# Reshaping a minibinder against a bacterial HIT family protein

The starting design was a 63-residue minibinder that laid two helices against its target, a bacterial HIT family protein.

Target sequence: MSAEFRIHSTLLNDCHRLGRLQHCHVLLHRDAALHWFILLPETDYTDLLDLPNAARSMCINECAVVSSFLKNNLGYPKVNFASIGNVVPQLHLHIIGRTPSDAVWPAPVWGRLATDHRFDQEQLARLCSELTAAIGLRSVADS

Starting design: DREKILAQKDQAREYHAESMRIAVEGYLASPSKDEEEERALRRLLRQIVEAYVDWMRALDAAL

Structure prediction before any mutation:
């Protein structure tokens, strides 16, 4: 077993890699119609509920920290939280900013969000700076 | 500015303490406390300390 953690290529294709919190890696889905964060704990487990208690608790806490960022710093009134894993089995957790005015409300975003909006480099840099300041993101230079 | 950075340092200290508590309490709540639970706790504690040191260094550099 390799000691090095690798993020599934499908997630890297769909997302910007922003960096890492204390434990989880942080991705941002490329569709800029809303802020769709994805957190990955470093684990071989594929289901959140199967994690050892300490790891699961820390993972959930980091999801809560990102949820608070979405509400307090980005102004979203609602956050969706999910863990699916049918297509990409590597454990990854969705934390998605939602508003009643978004294009697919009240439906989940899966299979429905398909806009050509993308984050430009200035938007990504500003977002990473805000994440670092508010919640300690250790950003990657080329995300 | 300086005052904002100092407030962020206070937030980092509180976040660090809460993270340590969550990791330890998660372990203590485990019914088995087996080797996998212990390995998970040790890995998390190392990660929490390293992240805290990195965060505090970044804030200090911004002062």
């Amino acid at each position: 077993m390799s000691a090095e953690f690798r993020i599934h290529s499908t997630l890297l294709n769909d997302c910007h890699r922003l960096g890492r919190l204390q434990h989880c890696h942080v991705l941002l889905h490329r569709d800029a119609a809303l802020h769709w964060f994805i957190l990955l704990p470093e684990t071989d487990y594929t289901d959140l509920l199967d994690l050892p208690n300490a790891a699961r608790s820390m993972c959930i806490n980091e999801c809560a920290v990102v949820s608070s960022f979405l509400k307090n710093n980005l102004g979203y009134p609602k956050v969706n939280f999910a863990s699916i894993g049918n297509v990409v089995p590597q454990l990854h957790l969705h934390i998605i900013g939602r508003t009643p005015s978004d294009a697919v409300w009240p439906a989940p975003v899966w299979g429905r969000l398909a806009t050509d909006h993308r984050f430009d480099q200035e938007q990504l840099a500003r977002l990473c700076s805000e994440l670092t300041a508010a919640i300690g993101l250790r950003s990657v230079a080329d995300s | 500015d300086r005052e904002k950075i100092l407030a962020q340092k206070d937030q980092a200290r509180e976040y660090h303490a809460e993270s340590m508590r969550i990791a330890v309490e998660g372990y203590l709540a485990s019914p088995s406390k087996d080797e996998e639970e212990e390995r998970a706790l040790r890995r998390l504690l190392r990660q929490i300390v390293e992240a805290y040191v990195d965060w505090m260094r970044a804030l200090d550099a911004a002062l």

The binder's first helix set Y15, S19 and I22 against target Q22 and the target helix carrying S57, M58, N61 and V65. Its second helix ran from E36 and E37, beside target P52, through L44 and I48, over target M58, to D54 and W55, near the target's C-terminal end.

All structures and effects on binding here were computed rather than measured, so they are at best reasonable guesses. Each round made substitutions in the best design so far, called the parent.

## Round 1: Position 48

The substitution was I to Y at position 48, where isoleucine rested against target Q22 and M58. The result was a large loss of predicted affinity. The variant could not be placed reliably on the target, perhaps because a tyrosine ring was too bulky for this central site.

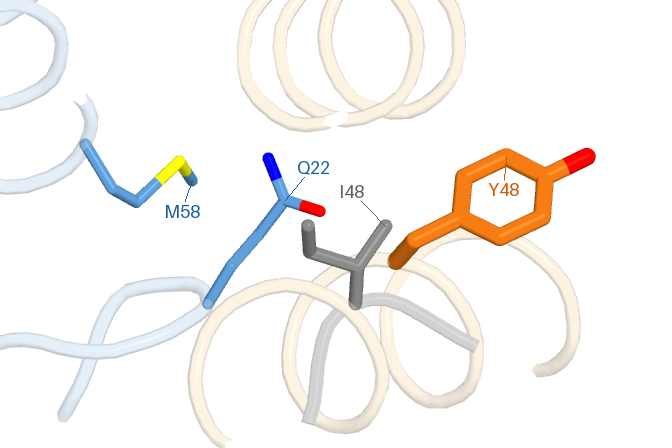
I to Y at position 48, overlaid on the parent's pose near target Q22 and M58, with the old side chain gray, the new one orange and target residues blue. The close-ups each come from a single predicted structure, whose polar contacts are dashed; the discussion ignores those that don't recur across predictions.

## Round 2: Position 36

E to D at position 36 shortened a side chain that leaned on target P52. Predicted binding was about level with the parent, which stayed. The aspartate hydrogen-bonded to target Y45 instead, while binder I48 lost contact with target M58, so gains and losses may have cancelled.

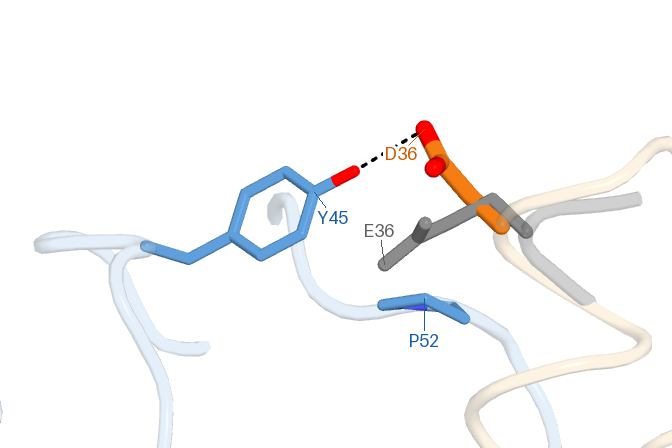
E to D at position 36, with target Y45 and P52.

## Round 3: Positions 15 and 37

Y to T at position 15 came with E to T at position 37. The tyrosine had touched target Q22 and V65, while the glutamate lay against target P52 and N53 and hydrogen-bonded to the latter's backbone. When introduced together, they severely impaired predicted binding. No trustworthy pose emerged. Threonine may have been too short to keep the contacts at either site.

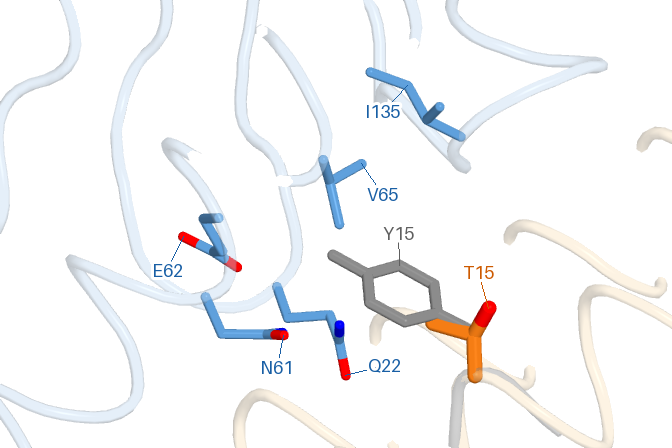
Y to T at position 15, with target Q22, N61, E62, V65 and I135.

## Round 4: Positions 37 and 47

E to I at position 37 replaced the same glutamate, and Q to D at position 47 replaced a hydrogen-bond partner of target H23. Relative to the parent, the pair was predicted to bind far worse. Without a dependable pose, lost hydrogen bonds were only a plausible explanation, and neither substitution could be singled out.

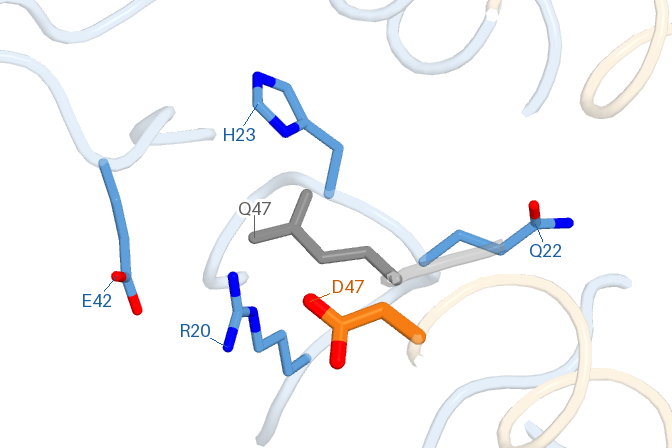
Q to D at position 47, with target R20, Q22, H23 and E42.

## Round 5: Position 47

Q to E at position 47 put a negative charge on the side chain that bonded to target H23. In silico, this raised affinity, and the variant became the parent. The glutamate kept that hydrogen bond and added a salt bridge to target R20. It probably helped by supplying a complementary charge while preserving glutamine's reach.

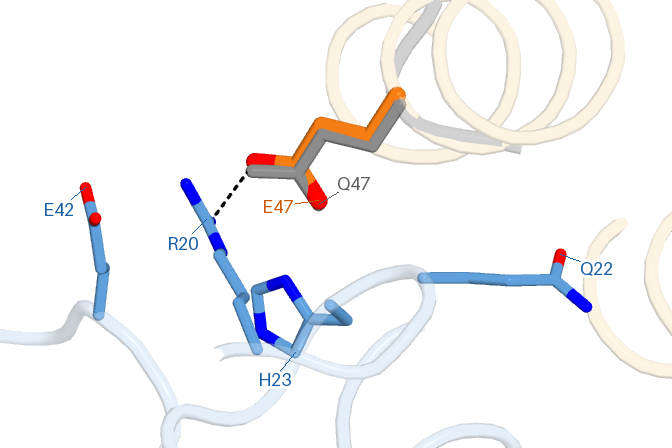
Q to E at position 47, with target R20, Q22, H23 and E42.

## Round 6: Positions 43 and 54

R to Q at position 43 removed an arginine that paired with target E42 but sat near the like-charged target R20. D to F at position 54 removed a salt bridge to target R138. For this binder, the pair was predicted to be roughly neutral and was not kept.

Binder Q43 only grazed target H23 and E42, F54 lay against target R138, and W55 gained hydrogen bonds to the target backbone at T132 and A133. The new contacts may have just offset the lost salt bridges.

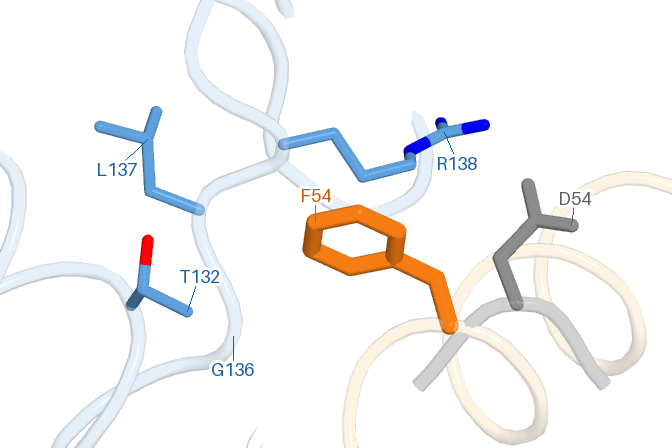
D to F at position 54, with target T132, G136, L137 and R138.

## Round 7: Positions 40 and 47

A to E at position 40 changed a residue touching target P52, and E to L at position 47 changed the partner of target R20 and H23. Predicted affinity came out near parity, so the parent stayed. Binder E40 still touched target P52, while L47 made little contact. Either the salt bridge from position 47 was dispensable or the new glutamate compensated in a way the contacts did not show.

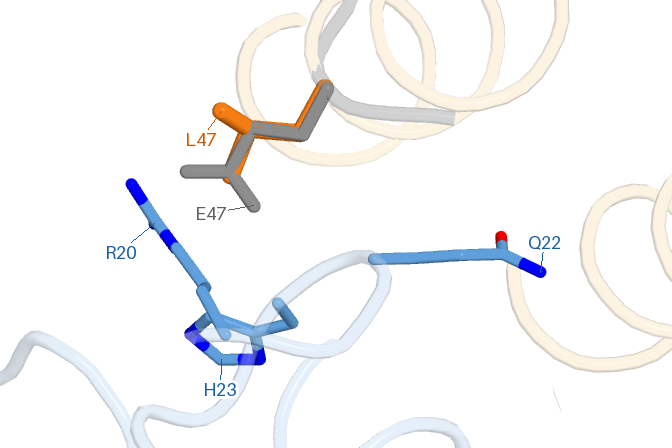
E to L at position 47, with target R20, Q22 and H23.

## Round 8: Positions 22 and 51

I to L at position 22 altered a contact with target S57 and N61, and A to W at position 51 enlarged a residue facing target Q22. Predicted binding fell far below the parent's. Binder L22 retained only target N61, while W51 reached target Q22, G136 and R138 and made a backbone hydrogen bond. Extra contacts did not ensure a better fit: the large ring may have crowded the interface, or leucine may have suited its site less well.

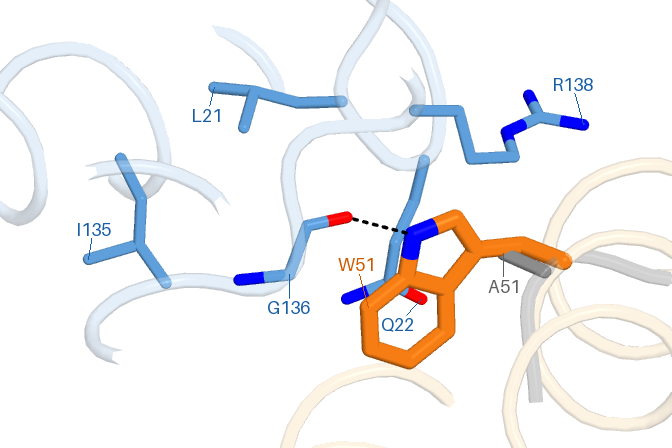
A to W at position 51, with target L21, Q22, I135, G136 and R138.

## Round 9: Positions 37 and 48

E to K at position 37 reversed the charge beside target P52 and N53, and I to V at position 48 trimmed a contact with target M58. Introduced into this binder, they greatly weakened modelled binding. The pose was uncertain, leaving the charge reversal and the smaller hydrophobic surface both under suspicion.

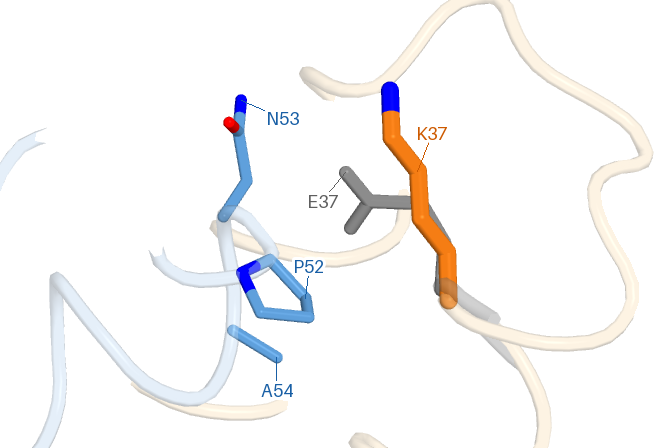
E to K at position 37, overlaid on the parent's pose near target P52, N53 and A54.

## Round 10: Positions 37 and 44

E to S at position 37, beside target P52 and N53, accompanied L to R at position 44, where leucine nestled among target H23, A54, A55 and M58. Compared with the parent, the variant was expected to bind much worse, and it found no convincing placement. Burying arginine in a mostly nonpolar patch could have been costly, as could losing the glutamate.

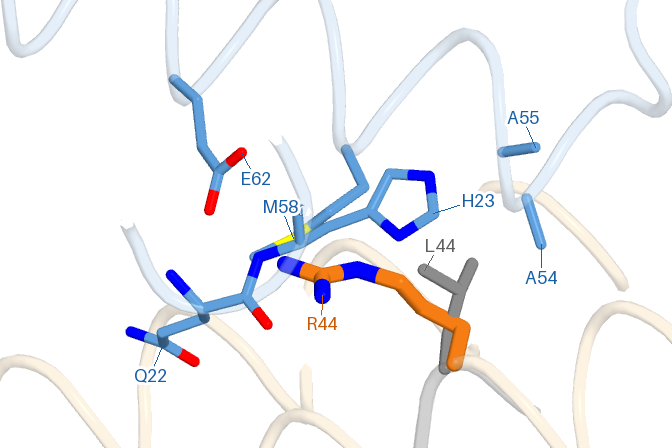
L to R at position 44, overlaid on the parent's pose near target H23, A54, A55 and M58.

## Round 11: Positions 29 and 44

A to S at position 29 changed a residue that brushed target N53, and L to V at position 44 shrank the one among target H23, A54, A55 and M58. Computed affinity rose, and both substitutions were carried forward.

Binder V44 touched just target A55 and M58, S29 remained peripheral, and the backbone of binder G26 gained a hydrogen bond to target N53. The smaller valine may have let the helices settle differently, although the serine could also have contributed.

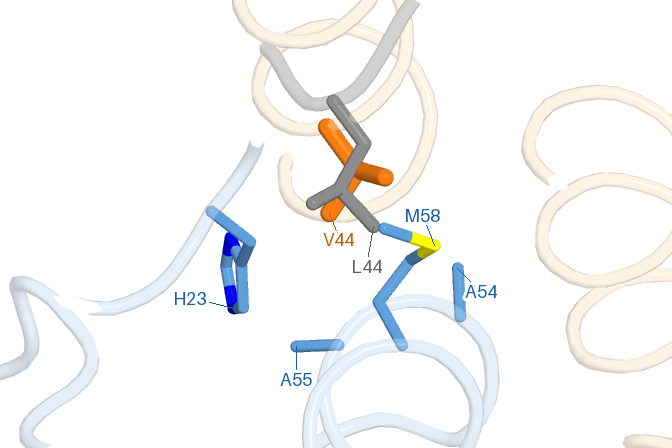
L to V at position 44, with target H23, A54, A55 and M58.

## Round 12: Position 43

R to Y at position 43 replaced an arginine that by now hardly reached target E42. For this binder, the substitution hindered predicted binding. The tyrosine rested on target H23 and hydrogen-bonded to target E42, so the contacts did not explain the decline.

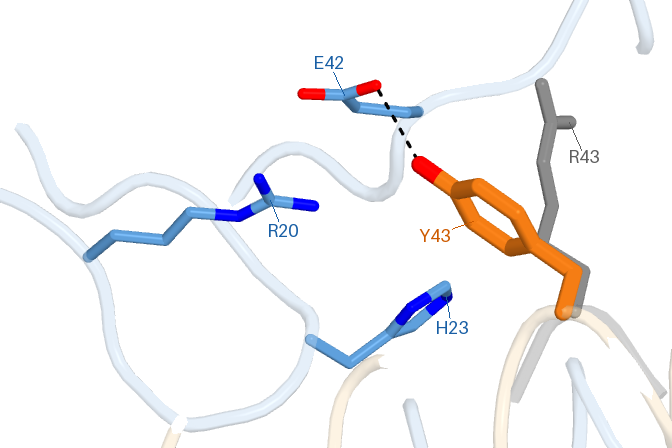
R to Y at position 43, with target R20, H23 and E42.

## Round 13: Position 29

S to Y at position 29 put a ring where serine skimmed target N53. The variant lost predicted affinity. Tyrosine made no more contact than serine had, while binder I48 and W55 lost touch with target Q22 and I135, respectively. Bulk at this edge may have shifted the whole binder.

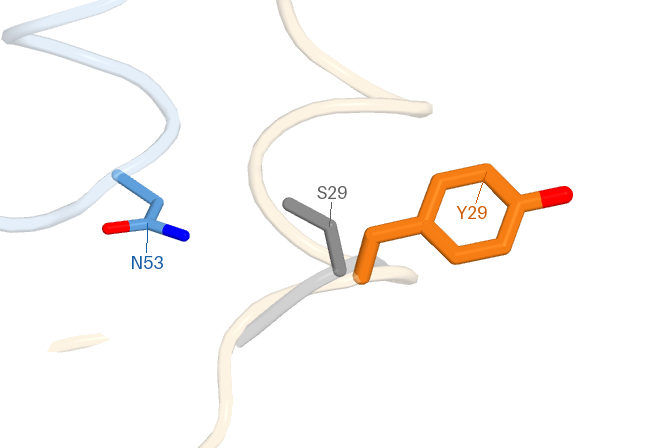
S to Y at position 29, with target N53.

## Round 14: Positions 43 and 54

R to Q at position 43 and D to F at position 54 returned on the newer parent. Here the arginine scarcely met target E42, and the aspartate formed a salt bridge with target R138. Predicted binding went up, making this variant the parent.

Binder Q43 hydrogen-bonded to the backbone of target E42, and F54 lay against target R138, as aromatic rings often do with arginine. Binder W55 gained contact with target T132 and a hydrogen bond to the backbone of target G136. Unlike in round 6, binder R43 had no salt bridge to give up, which may explain the different outcome.

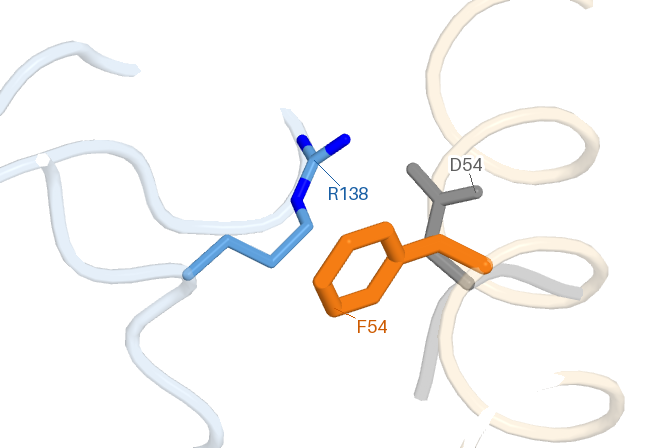
D to F at position 54, with target R138.

## Round 15: Positions 40 and 44

A to E at position 40, next to target P52, was paired with V to L at position 44, over target A55 and M58. Once introduced, they sharply impaired predicted binding. Binder E40 touched target A55, L44 met target H23, A54 and M58, and the bond from binder G26 to target N53 vanished. Both residues had been present in round 7, so they may have conflicted with this parent's particular seating.

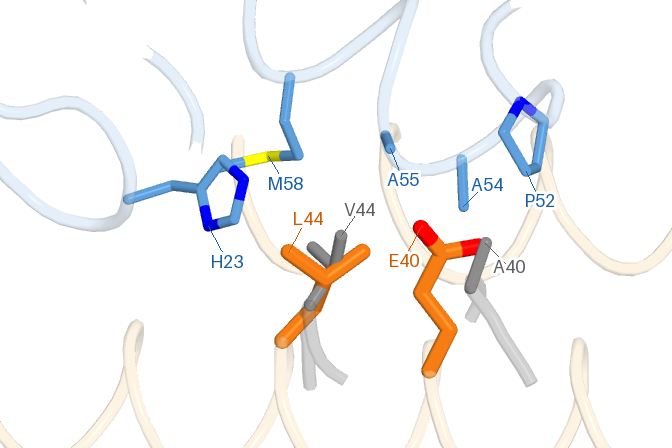
V to L at position 44 and A to E at position 40, with target H23, P52, A54, A55 and M58.

## Round 16: Positions 44 and 47

V to L at position 44, over target A55 and M58, now came with E to T at position 47, the partner of target R20 and H23. Relative to the parent, the variant was predicted to bind far worse. Threonine bonded to the backbone of target Q22 but offered no salt bridge. Leucine made the same contacts as in round 15, and binder G26 again lost target N53, suggesting that size at position 44 affected how the first helix sat.

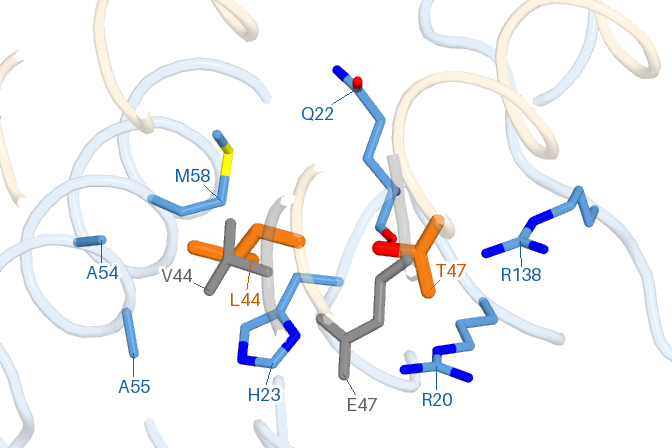
V to L at position 44 and E to T at position 47, with target R20, Q22, H23, A54, A55 and M58.

## Round 17: Positions 30 and 47

S to R at position 30 changed a loop residue touching target N53, and E to D at position 47 shortened the link to target R20 and H23. In silico, affinity dropped steeply, and no reliable pose remained. Aspartate may have held its charge in an unsuitable spot, or arginine may have crowded the loop.

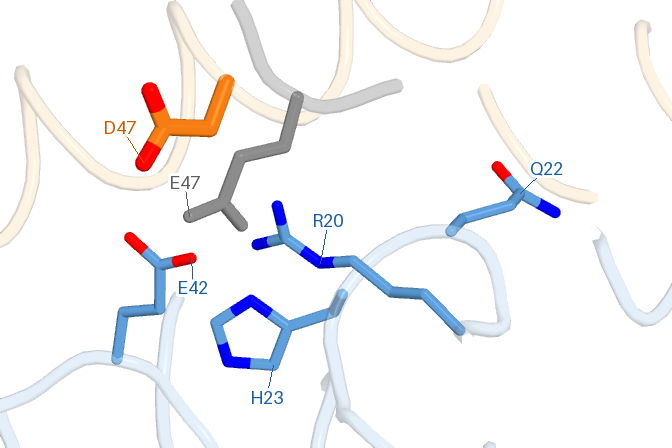
E to D at position 47, overlaid on the parent's pose near target R20, Q22, H23 and E42.

## Round 18: Positions 54 and 55

F to E at position 54 replaced the ring on target R138, and W to N at position 55 replaced the one spanning target T132, G136 and R138. For this binder, the pair hindered modelled binding. Binder E54 formed a salt bridge with target R138, but N55 held no lasting contact. Since an acid had served at position 54 before, losing tryptophan seemed the likelier cause, though it was never tested alone.

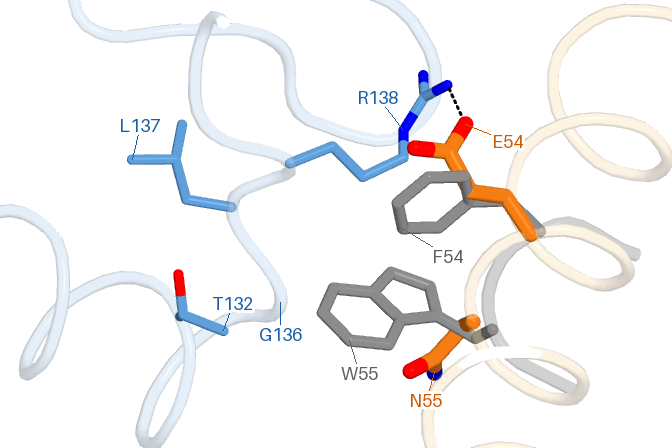
W to N at position 55 and F to E at position 54, with target T132, G136, L137 and R138.

## What this target wants

The best design came from round 14 and was predicted to bind far better than the start, with a confidently modelled interface. It carried S29, Q43, V44, E47 and F54.

Final design: DREKILAQKDQAREYHAESMRIAVEGYLSSPSKDEEEERALRQVLREIVEAYVFWMRALDAAL

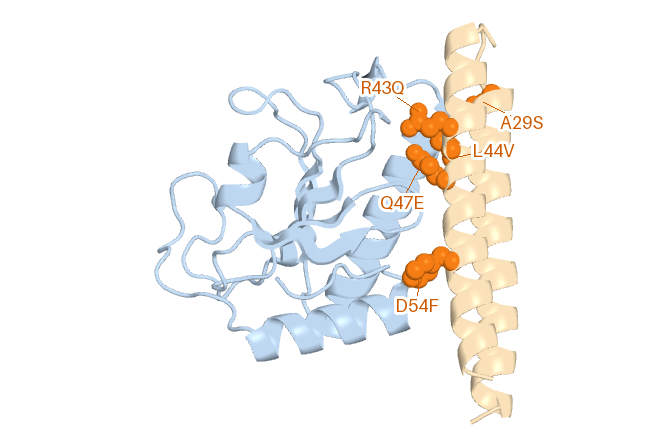
The final complex, with the target pale blue, the binder pale orange and side chains that differ from the start as orange spheres.

The predictions favored compact hydrophobic side chains over target M58, namely binder V44 and I48. Around that center, they favored binder E47 reaching target R20 and H23, although leucine there was tolerated alongside E40, and binder Q43 bonding to the backbone of target E42. At one end, the aromatic binder residues F54 and W55 covered target R138 and its neighbors. At the other, binder G26, S29 and E37 hydrogen-bonded to target N53. Binder Y15 and I22 supplied further packing from the first helix.

The predictions disfavored tyrosine at binder positions 29, 43 and 48. Evidence from paired substitutions also argued against replacing Y15, E37 or W55, and against arginine or a return to leucine at 44, aspartate at 47 and tryptophan at 51. Overall, they favored a snug nonpolar center with well-placed polar partners around it, and added bulk often fared worse even when it made new contacts.